User: The target is a helix-turn-helix protein from Eubacteriales, possibly one domain of it; folds of this kind often bind DNA. The binder is an antibody Fv, with chains H: and L: each numbered sequentially from its first residue.
Target sequence: MDLDYKKIGVRVRTERKALNLSREKFAEIIDLSVNYVGQIERGEKRFSVDTICRISECLHSSLDYLIKGVDLPNTDKPASELSYLLDKCSKYETSLITDVVKVLIPRIKE
Starting design, VH then VL: VH: QVQLVQSGAEVRKPGASVKVSCKASGDSFSSYAYSWVRQAPGQGLEWMGSIRPSDGRTAYAQKFQGRVTITADESTSTAYMELSSLRSEDTAIYYCARNVGHLHFFGSWGKGTLVTVSS VL: DIQMTQSPSTLSASIGDRVTITCRASEGILDFLAWYQQKPGKAPKLLIYKASILDSGAPSRFSGSGSGTDFTLTISSLQPDDFATYYCQQAFSKPFTFGGGTKLEIK

Folding the sequences together gives this model.
Amino acid sequence: MDLDYKKIGVRVRTERKALNLSREKFAEIIDLSVNYVGQIERGEKRFSVDTICRISECLHSSLDYLIKGVDLPNTDKPASELSYLLDKCSKYETSLITDVVKVLIPRIKE
Amino acid sequence: QVQLVQSGAEVRKPGASVKVSCKASGDSFSSYAYSWVRQAPGQGLEWMGSIRPSDGRTAYAQKFQGRVTITADESTSTAYMELSSLRSEDTAIYYCARNVGHLHFFGSWGKGTLVTVSS
Amino acid sequence: DIQMTQSPSTLSASIGDRVTITCRASEGILDFLAWYQQKPGKAPKLLIYKASILDSGAPSRFSGSGSGTDFTLTISSLQPDDFATYYCQQAFSKPFTFGGGTKLEIK
Repeated sequence: MDLDYKKIGVRVRTERKALNLSREKFAEIIDLSVNYVGQIERGEKRFSVDTICRISECLHSSLDYLIKGVDLPNTDKPASELSYLLDKCSKYETSLITDVVKVLIPRIKE
Repeated sequence: QVQLVQSGAEVRKPGASVKVSCKASGDSFSSYAYSWVRQAPGQGLEWMGSIRPSDGRTAYAQKFQGRVTITADESTSTAYMELSSLRSEDTAIYYCARNVGHLHFFGSWGKGTLVTVSS
Repeated sequence: DIQMTQSPSTLSASIGDRVTITCRASEGILDFLAWYQQKPGKAPKLLIYKASILDSGAPSRFSGSGSGTDFTLTISSLQPDDFATYYCQQAFSKPFTFGGGTKLEIK
């Protein structure tokens, strides 16, 4: 039940940057101040439900991902990192990656 | 279901001001953003500005900066647009709209208010 | 300002036809694009927002596609109620500009 606003802020920043949106452009799109966006991304602000919904709509990121997330990439847990990367892929991209992995695994285990 | 009821047609002389109202019914007024879009006779659509009543934040098209003021009154569920220093080019139908979701897409529209500026 | 260029400016089609209207943005707008229908003497009506999401008040024969700079509105089977002027609008950068319109006339 406790929200980790720092992790939420990191996910927001990551998704914004993936779209090549500056903080200024992002703030303009969602009608927030640039300073407030910065506070959110640094985990310094307990934002409203309305605010996180604006962010979700703009970034095409689900509320489940933004709020709960998946485990962040971790060098000690390769499966968690792979799952995180795949969560950012479309169905087509995931299918392509899966097909490549299916070809590779038998060769590696020889 | 929201209905947006706009004030009646206005006639003004050049240099005057006009204030158009937009009363929202059937919704939670402060949960949404409202926008003003105008259309000159035989012309396309032009966004003027928007307001979010919950915190009073506005956004304006630069073309109208300094001449347009958009306000909201939560107690009456009414948004207002005031345009000053009117010119003949300001003759248009002025629409209010409720934004869809939290971005600048214009969902429910009022019927429009004709403002005529003539000497 | 981001210019929105619609084509064609006028389109004639028959009832039952598949109709396609295009909109081009002068710079990338991701998917921050809406489509509106306007009949003479009436307010615009939202059809599509976020490039492809059908508004709840719009008929299912309307669909939208595209991202970046090139966008398309499609009517799968033209009905008599569909003759109107159609506008695209970008919601990416202020001022939120509209296209010049496409007048759809039914033969």
Where on the target does the antibody sit?

Advisor: On a patch that mixes oily and charged residues. Leu19, Lys25, Glu28, Ile29, Ile30, Asp50, Cys53, Arg54, Glu57 and Cys58 lie in helices, while Leu21, Asp31, Leu32 and His60 lie in loops. In the starting design, the heavy chain faces mainly Asp31, Asp50, Arg54 and Glu57, and the light chain covers Leu21, Lys25, Glu28, Ile29 and His60. Everything here, structures and rankings alike, comes from computer prediction and has not been tested in the laboratory.

User: Take H:R52D + H:H102Q + L:K94N, in CDR-H2, CDR-H3 and CDR-L3. How does that variant do?

Advisor: Predicted binding is much reduced, so the starting design remains the parent. There, H:Arg52 forms a salt bridge with target Asp31, H:His102 hydrogen-bonds to Asp50 and lies against Cys53, Arg54 and Glu57, and L:Lys94 rests on Glu28. The variant's placement is too uncertain to read new contacts. H:R52D probably hurts by setting a negative charge near Asp31, but the three changes cannot be separated.

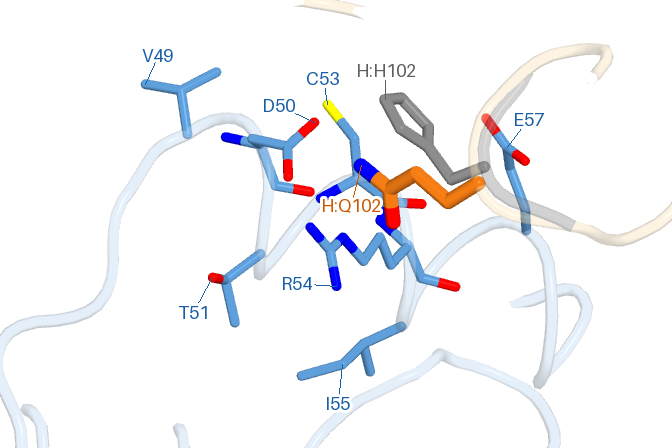
H:H102Q in close-up, with the variant laid onto the parent's pose: old side chain gray, new one orange, and target residues including Asp50, Cys53, Arg54 and Glu57 blue. These views use one predicted model apiece and draw its polar contacts as dashes; the description keeps to bonds found in a majority of the models.

User: Next, L:S93N alone, in CDR-L3.

Advisor: This variant ranks higher and becomes the parent. Serine and asparagine both hydrogen-bond to target Lys25, and the backbone of neighbouring L:Phe92 now does so too. Against that, L:Lys94 loses its contacts with Glu28, and H:Arg52 no longer lies against Arg54. The polar swap suits Lys25, but the contacts do not clearly explain the gain.

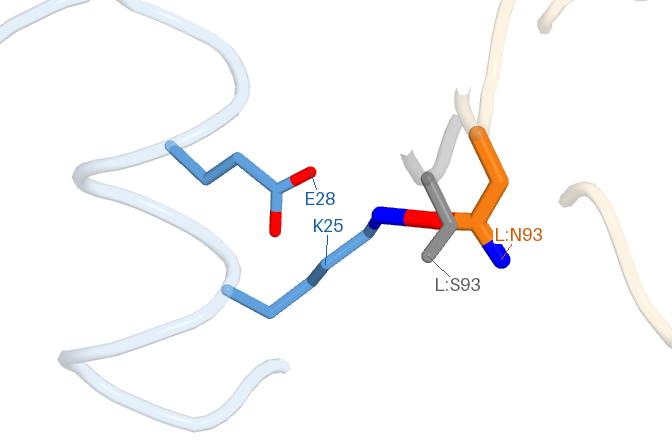
L:S93N beside target Lys25 and Glu28.

User: From that parent, what about H:R57F + H:H102K + L:N93S? The last change restores the original serine.

Advisor: Predicted binding is much improved, and all three changes carry forward. H:Arg57, in CDR-H2, had a salt bridge with target Asp31; H:Phe57 keeps only packing there. H:Lys102 gains a salt bridge with Asp50, stays against Cys53, Arg54 and Glu57, and hydrogen-bonds through its backbone to Arg54 and Glu57. L:Ser93 still bonds to Lys25. A positive side chain facing Asp50 is a likely contributor, though the trio was never split.

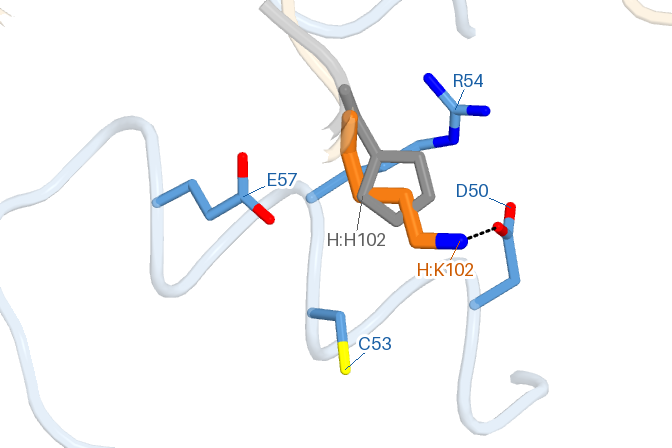
H:H102K near target Asp50, Cys53, Arg54 and Glu57.

User: Now H:F57T + H:K102F + L:K94R on the new parent?

Advisor: It ranks lower, and the parent stays. H:Thr57 makes little contact with target Asp31. H:Phe102 still lies against Cys53 and Arg54, but the salt bridge with Asp50 is gone, as an uncharged ring would imply. L:Arg94 keeps its hold on Glu28 and adds a salt bridge with Asp31, so that change looks reasonable locally. The loss of charge at H:102 is a plausible cost, not an isolated one.

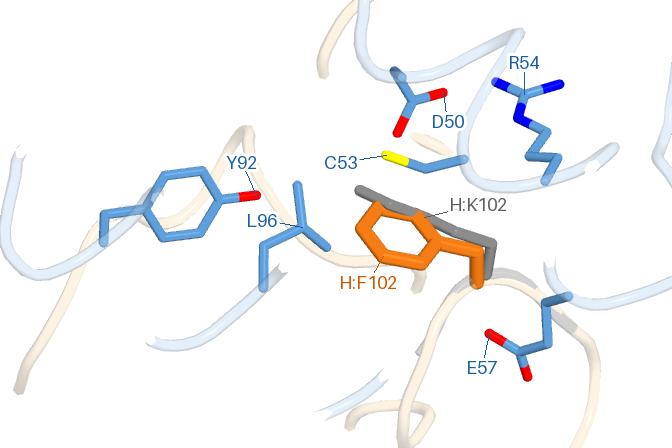
H:K102F with the old binder laid onto the new pose, near target Asp50, Cys53, Arg54 and Glu57.

User: And H:F57I + H:L103Y + H:H104K, one change in CDR-H2 and two in CDR-H3?

Advisor: Predicted binding is much reduced; the parent is kept. In it, H:Phe57 sits against target Asp31, H:Leu103 lies on Ile29, Ile30 and Glu57, and H:His104 hydrogen-bonds to Asp31. The model cannot settle on a pose for the variant, so what replaces these contacts is unknown. Lysine near Asp31 is not an obvious charge clash, and the contacts do not show which change does the harm.

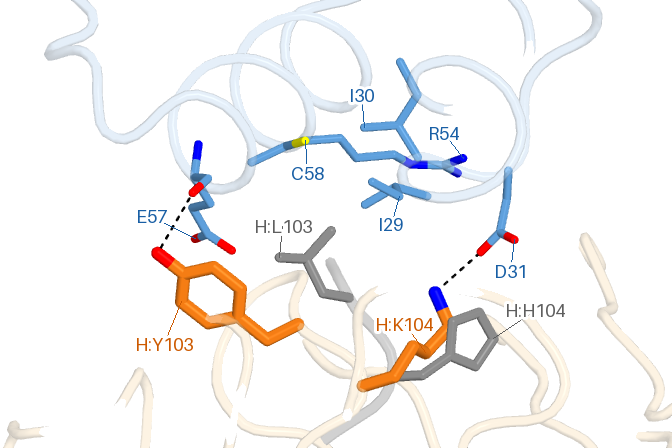
H:L103Y and H:H104K near target residues including Ile29, Ile30, Asp31 and Glu57.

User: What does H:R52Q do by itself, in CDR-H2?

Advisor: The variant ranks lower, so H:Arg52 stays. In the parent, that arginine hydrogen-bonds to the backbone of target Asp31 and rests on Arg54 despite the like charges. H:Gln52 still bonds to Asp31 and touches both residues. Nearby, H:Ser54 gains a hydrogen bond to Asp50 and H:Asp55 a salt bridge with Arg54, but H:Lys102 and H:Leu103 lose some contacts. With gains and losses on both sides, the contacts leave the result unexplained.

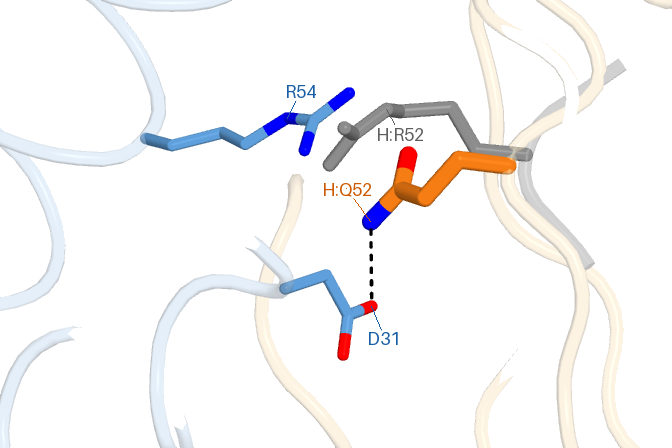
H:R52Q with the old binder laid onto the new pose, near target Asp31 and Arg54.

User: Then H:R52F + H:L103Q + L:D31N, the last in CDR-L1?

Advisor: Predicted binding drops a great deal, and the parent holds. It has H:Arg52 at target Asp31 and Arg54, H:Leu103 on Ile29, Ile30 and Glu57, and L:Asp31 hydrogen-bonded to His60. No reliable pose emerges for the variant. Polar glutamine is probably a poor match for the two isoleucines, but either other change could share the blame.

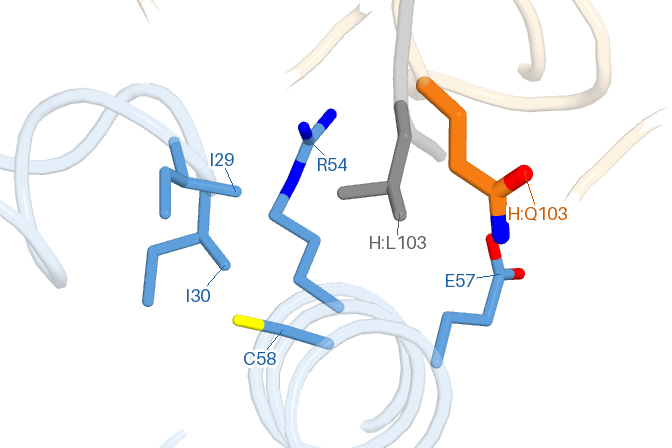
H:L103Q, the variant laid onto the parent's pose, near target residues including Ile29, Ile30 and Glu57.

User: On the light chain, how about L:L30G + L:A91D + L:S93E?

Advisor: Much reduced predicted binding again, with no change of parent. L:Leu30 had covered target Leu21, L:Ala91 only grazed Ile29, and L:Ser93 hydrogen-bonded to Lys25. The variant's pose is unreliable, so new contacts cannot be described. Glycine has no side chain with which to cover Leu21, a likely loss, though the two added negative charges may matter as well.

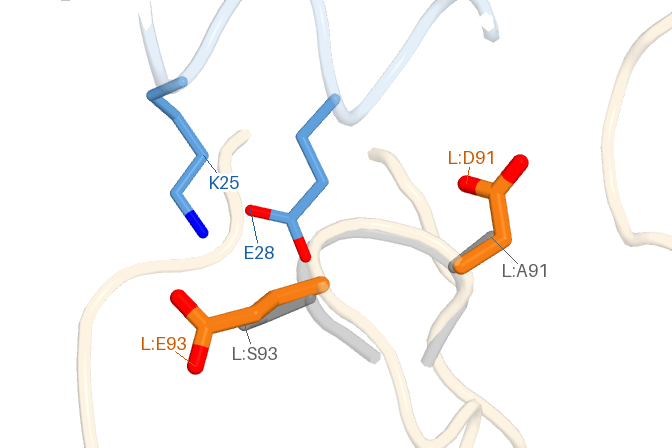
L:A91D and L:S93E, the variant laid onto the parent's pose, near target Lys25 and Glu28.

User: L:F92H alone, in CDR-L3?

Advisor: It ranks lower; L:Phe92 is retained. The phenylalanine spans target Leu21, Lys25 and Ile29, whereas L:His92 keeps only Lys25. Histidine is smaller and more polar, which probably makes it a weaker partner for the oily Leu21 and Ile29. As a single change, this is fairly direct evidence for phenylalanine over histidine.

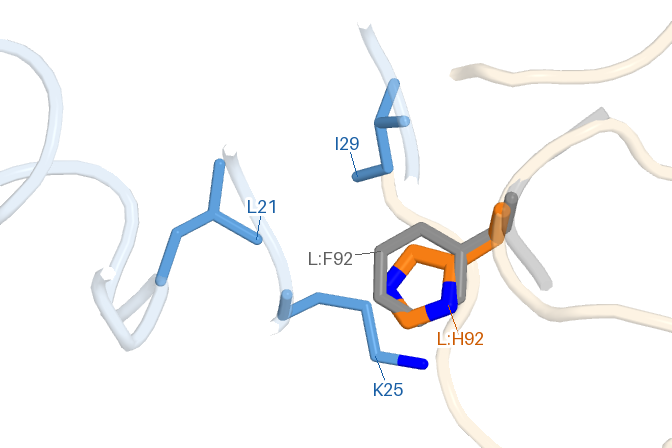
L:F92H near target Leu21, Lys25 and Ile29.

User: And L:K50V, in CDR-L2?

Advisor: Predicted binding falls sharply, and the parent keeps its lysine. L:Lys50 uses its side chain to hydrogen-bond to the backbone of target Glu57. L:Val50 merely skims His60. Valine's side chain cannot hydrogen-bond, so the lost bond is the likely reason, and no other change confuses the reading.

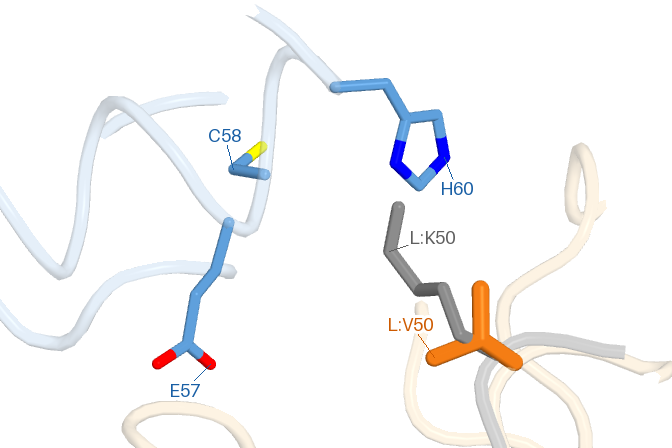
L:K50V near target Glu57, Cys58 and His60.

User: Back to CDR-H2: H:F57N by itself?

Advisor: This variant ranks lower than the parent, which stands. H:Phe57 packs against target Asp31, while H:Asn57 hardly reaches it. L:Lys94 gains a salt bridge with Asp31, yet H:Arg52 loses its bond to that residue's backbone and L:Asp31 loses its bond to His60. The smaller side chain's reduced contact is a reasonable explanation.

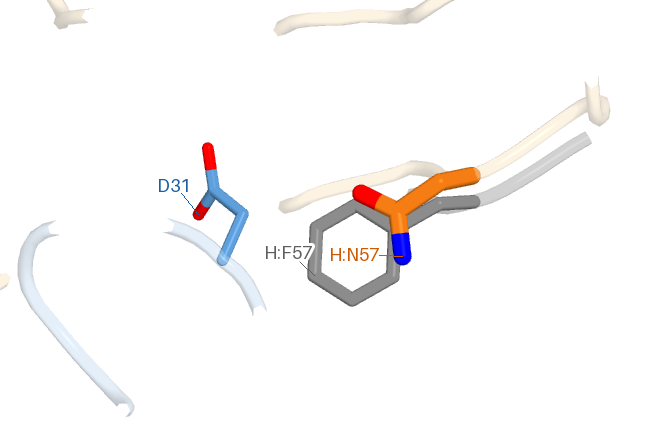
H:F57N beside target Asp31.

User: What if H:R52Q returns, as H:R52Q + L:A91P + L:F96L?

Advisor: Predicted binding is improved, and all three changes enter the parent. H:Gln52 again hydrogen-bonds to target Asp31 and lies against Arg54. H:Ser54 gains hydrogen bonds to Asp50 and Arg54, and H:Asp55 a salt bridge with Arg54. Some contacts of H:Lys102, H:Leu103 and L:Asp31 are lost. Since H:R52Q alone ranked lower, the light-chain changes, or their combination with it, matter. Yet L:Pro91 only brushes Ile29 and L:Leu96 has no steady target contact, so the contacts do not say how.

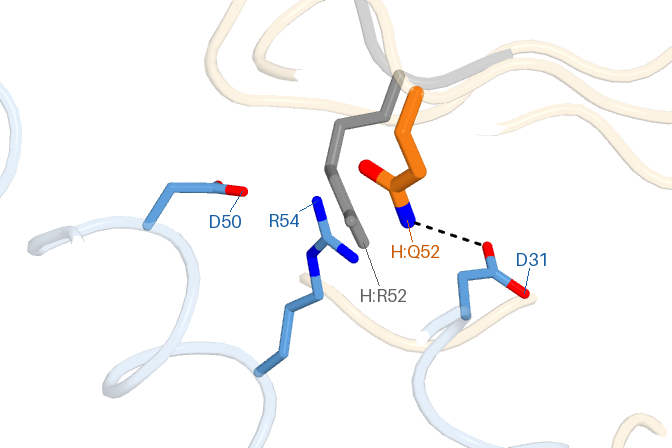
H:R52Q with the old binder laid onto the new pose, near target Asp31, Asp50 and Arg54.

User: From this parent, H:S28G + H:F57S + L:P91V, with H:28 in CDR-H1?

Advisor: The variant ranks lower and is set aside. H:Phe57 now lies against both target Asp31 and Leu32; H:Ser57 scarcely meets Asp31. H:Ser54 also loses its bond to Asp50. Position H:28 has no steady target contact before or after, and L:91 only skims Ile29 either way. Losing the large ring at H:57 is the likeliest cost, in line with H:F57N, but the other two changes are not ruled out.

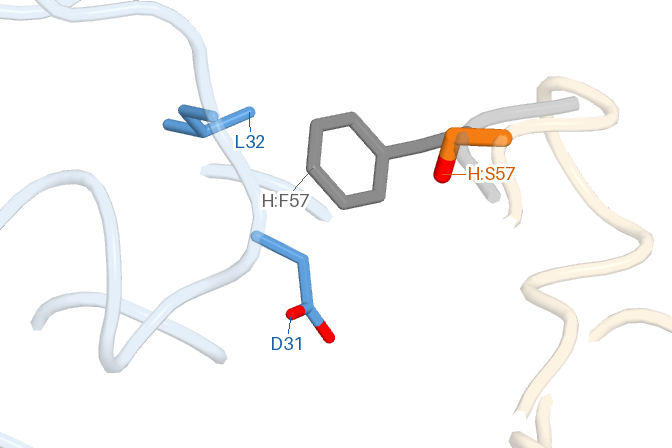
H:F57S near target Asp31 and Leu32.

User: H:Q52R + L:P91Y + L:S93H?

Advisor: Predicted binding is much reduced, leaving the parent in place. H:Arg52 bonds to the backbone of target Asp31 but again brings a positive charge near Arg54, and the contacts from H:Ser54 and H:Asp55 disappear. L:His93 bonds to both Lys25 and Glu28, while L:Tyr91 finds no steady partner. The like charges may contribute, but arginine served well in the earlier parent, so the size of the fall remains unexplained.

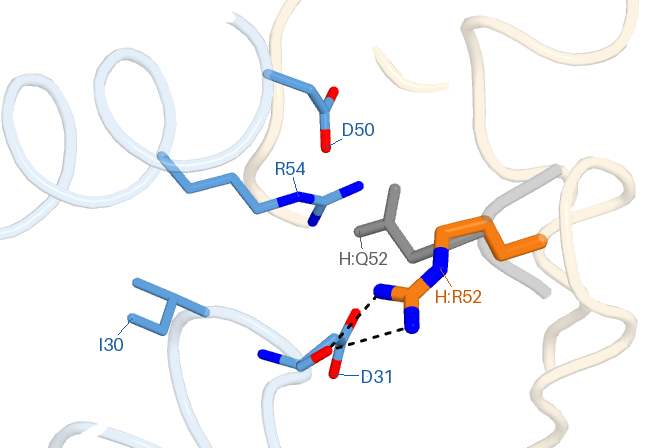
H:Q52R near target Ile30, Asp31, Asp50 and Arg54.

User: How about H:H104I + L:F32V + L:F92Q?

Advisor: Far lower in the ranking, so nothing carries forward. In the parent, H:His104 hydrogen-bonds to target Asp31, L:Phe32 covers Ile29 and Cys58, and L:Phe92 covers Leu21, Lys25 and Ile29. The variant has no dependable pose. Replacing two aromatic rings with smaller or polar groups probably weakens the oily contact, though isoleucine also gives up histidine's hydrogen bond.

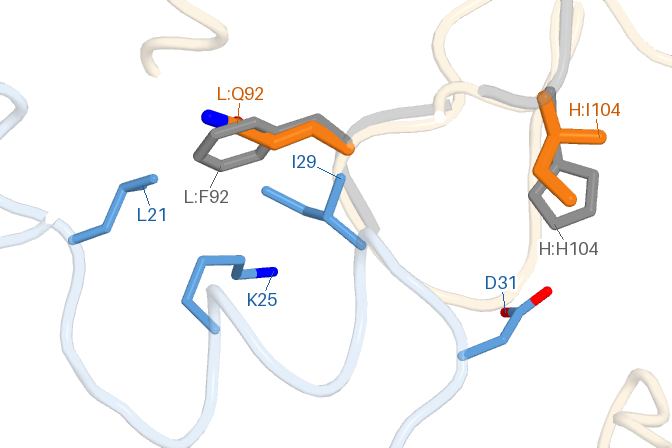
H:H104I and L:F92Q, the variant laid onto the parent's pose, near target Leu21, Lys25, Ile29 and Asp31.

User: And H:K102N + L:F92D + L:S93D?

Advisor: Predicted binding is much reduced, and the parent is unchanged. H:Lys102 holds a salt bridge with target Asp50, L:Phe92 lies over Leu21, Lys25 and Ile29, and L:Ser93 bonds to Lys25. The new pose cannot be trusted. Asparagine lacks the charge for that salt bridge, and aspartate is a poor fit for oily neighbours; either could be responsible.

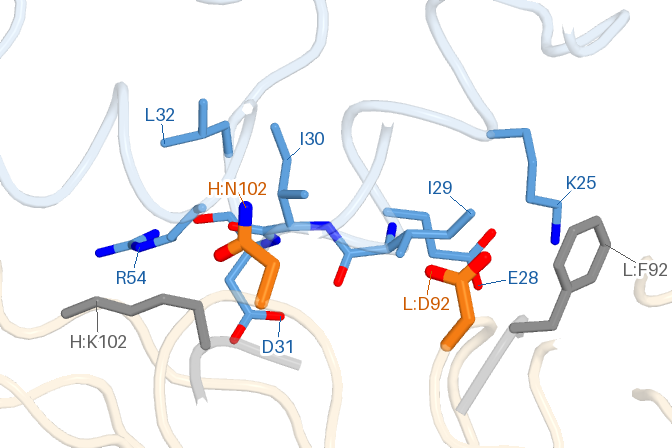
H:K102N and L:F92D, the variant laid onto the parent's pose, near target residues including Lys25, Ile29 and Arg54.

User: So which design ends up on top?

Advisor: The H:R52Q + L:A91P + L:F96L variant, which also carries H:R57F and H:H102K from earlier. Its predicted binding ranks far above the starting design's.
Final design, VH then VL: VH: QVQLVQSGAEVRKPGASVKVSCKASGDSFSSYAYSWVRQAPGQGLEWMGSIQPSDGFTAYAQKFQGRVTITADESTSTAYMELSSLRSEDTAIYYCARNVGKLHFFGSWGKGTLVTVSS VL: DIQMTQSPSTLSASIGDRVTITCRASEGILDFLAWYQQKPGKAPKLLIYKASILDSGAPSRFSGSGSGTDFTLTISSLQPDDFATYYCQQPFSKPLTFGGGTKLEIK

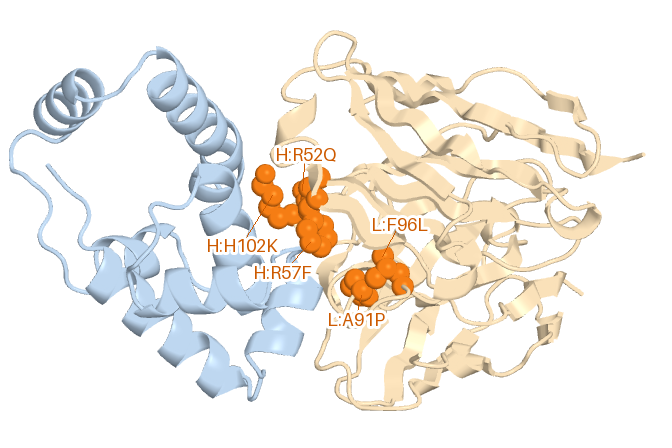
The whole final complex, with the target pale blue, the binder pale orange, and side chains that differ from the start shown as orange spheres.

User: What does this target want from a binder?

Advisor: The predictions favor matching each part of the patch with its own chemistry. For the oily part, keep phenylalanine at L:92, over target Leu21 and Ile29; histidine ranks lower alone, and glutamine and aspartate fail in combinations. L:Phe32, L:Leu30 and H:Leu103 also supply oily contact, but their replacements were tried only in groups.

For the acidic part, favor lysine at H:102, facing Asp50. Phenylalanine and asparagine there both came in lower-ranked groups, so the support is consistent but not isolated. L:Lys50 has clearer backing: valine alone costs the bond to Glu57's backbone and much of the predicted binding.

At H:57, a large aromatic side chain is favored beside Asp31 and Leu32. Asparagine ranks lower alone, and threonine, serine and isoleucine do so in groups. At L:93, a small polar residue that bonds to Lys25 works: serine and asparagine both appear in improved designs, while glutamate, aspartate and histidine appear only in poor combinations.

H:52 depends on its surroundings. Glutamine ranks lower alone but belongs to the best design, alongside L:Pro91 and L:Leu96, whose benefit the contacts do not explain. Above all, avoid trading the L:92 ring for a polar group, shrinking H:57, or removing the hydrogen-bonding side chain at L:50.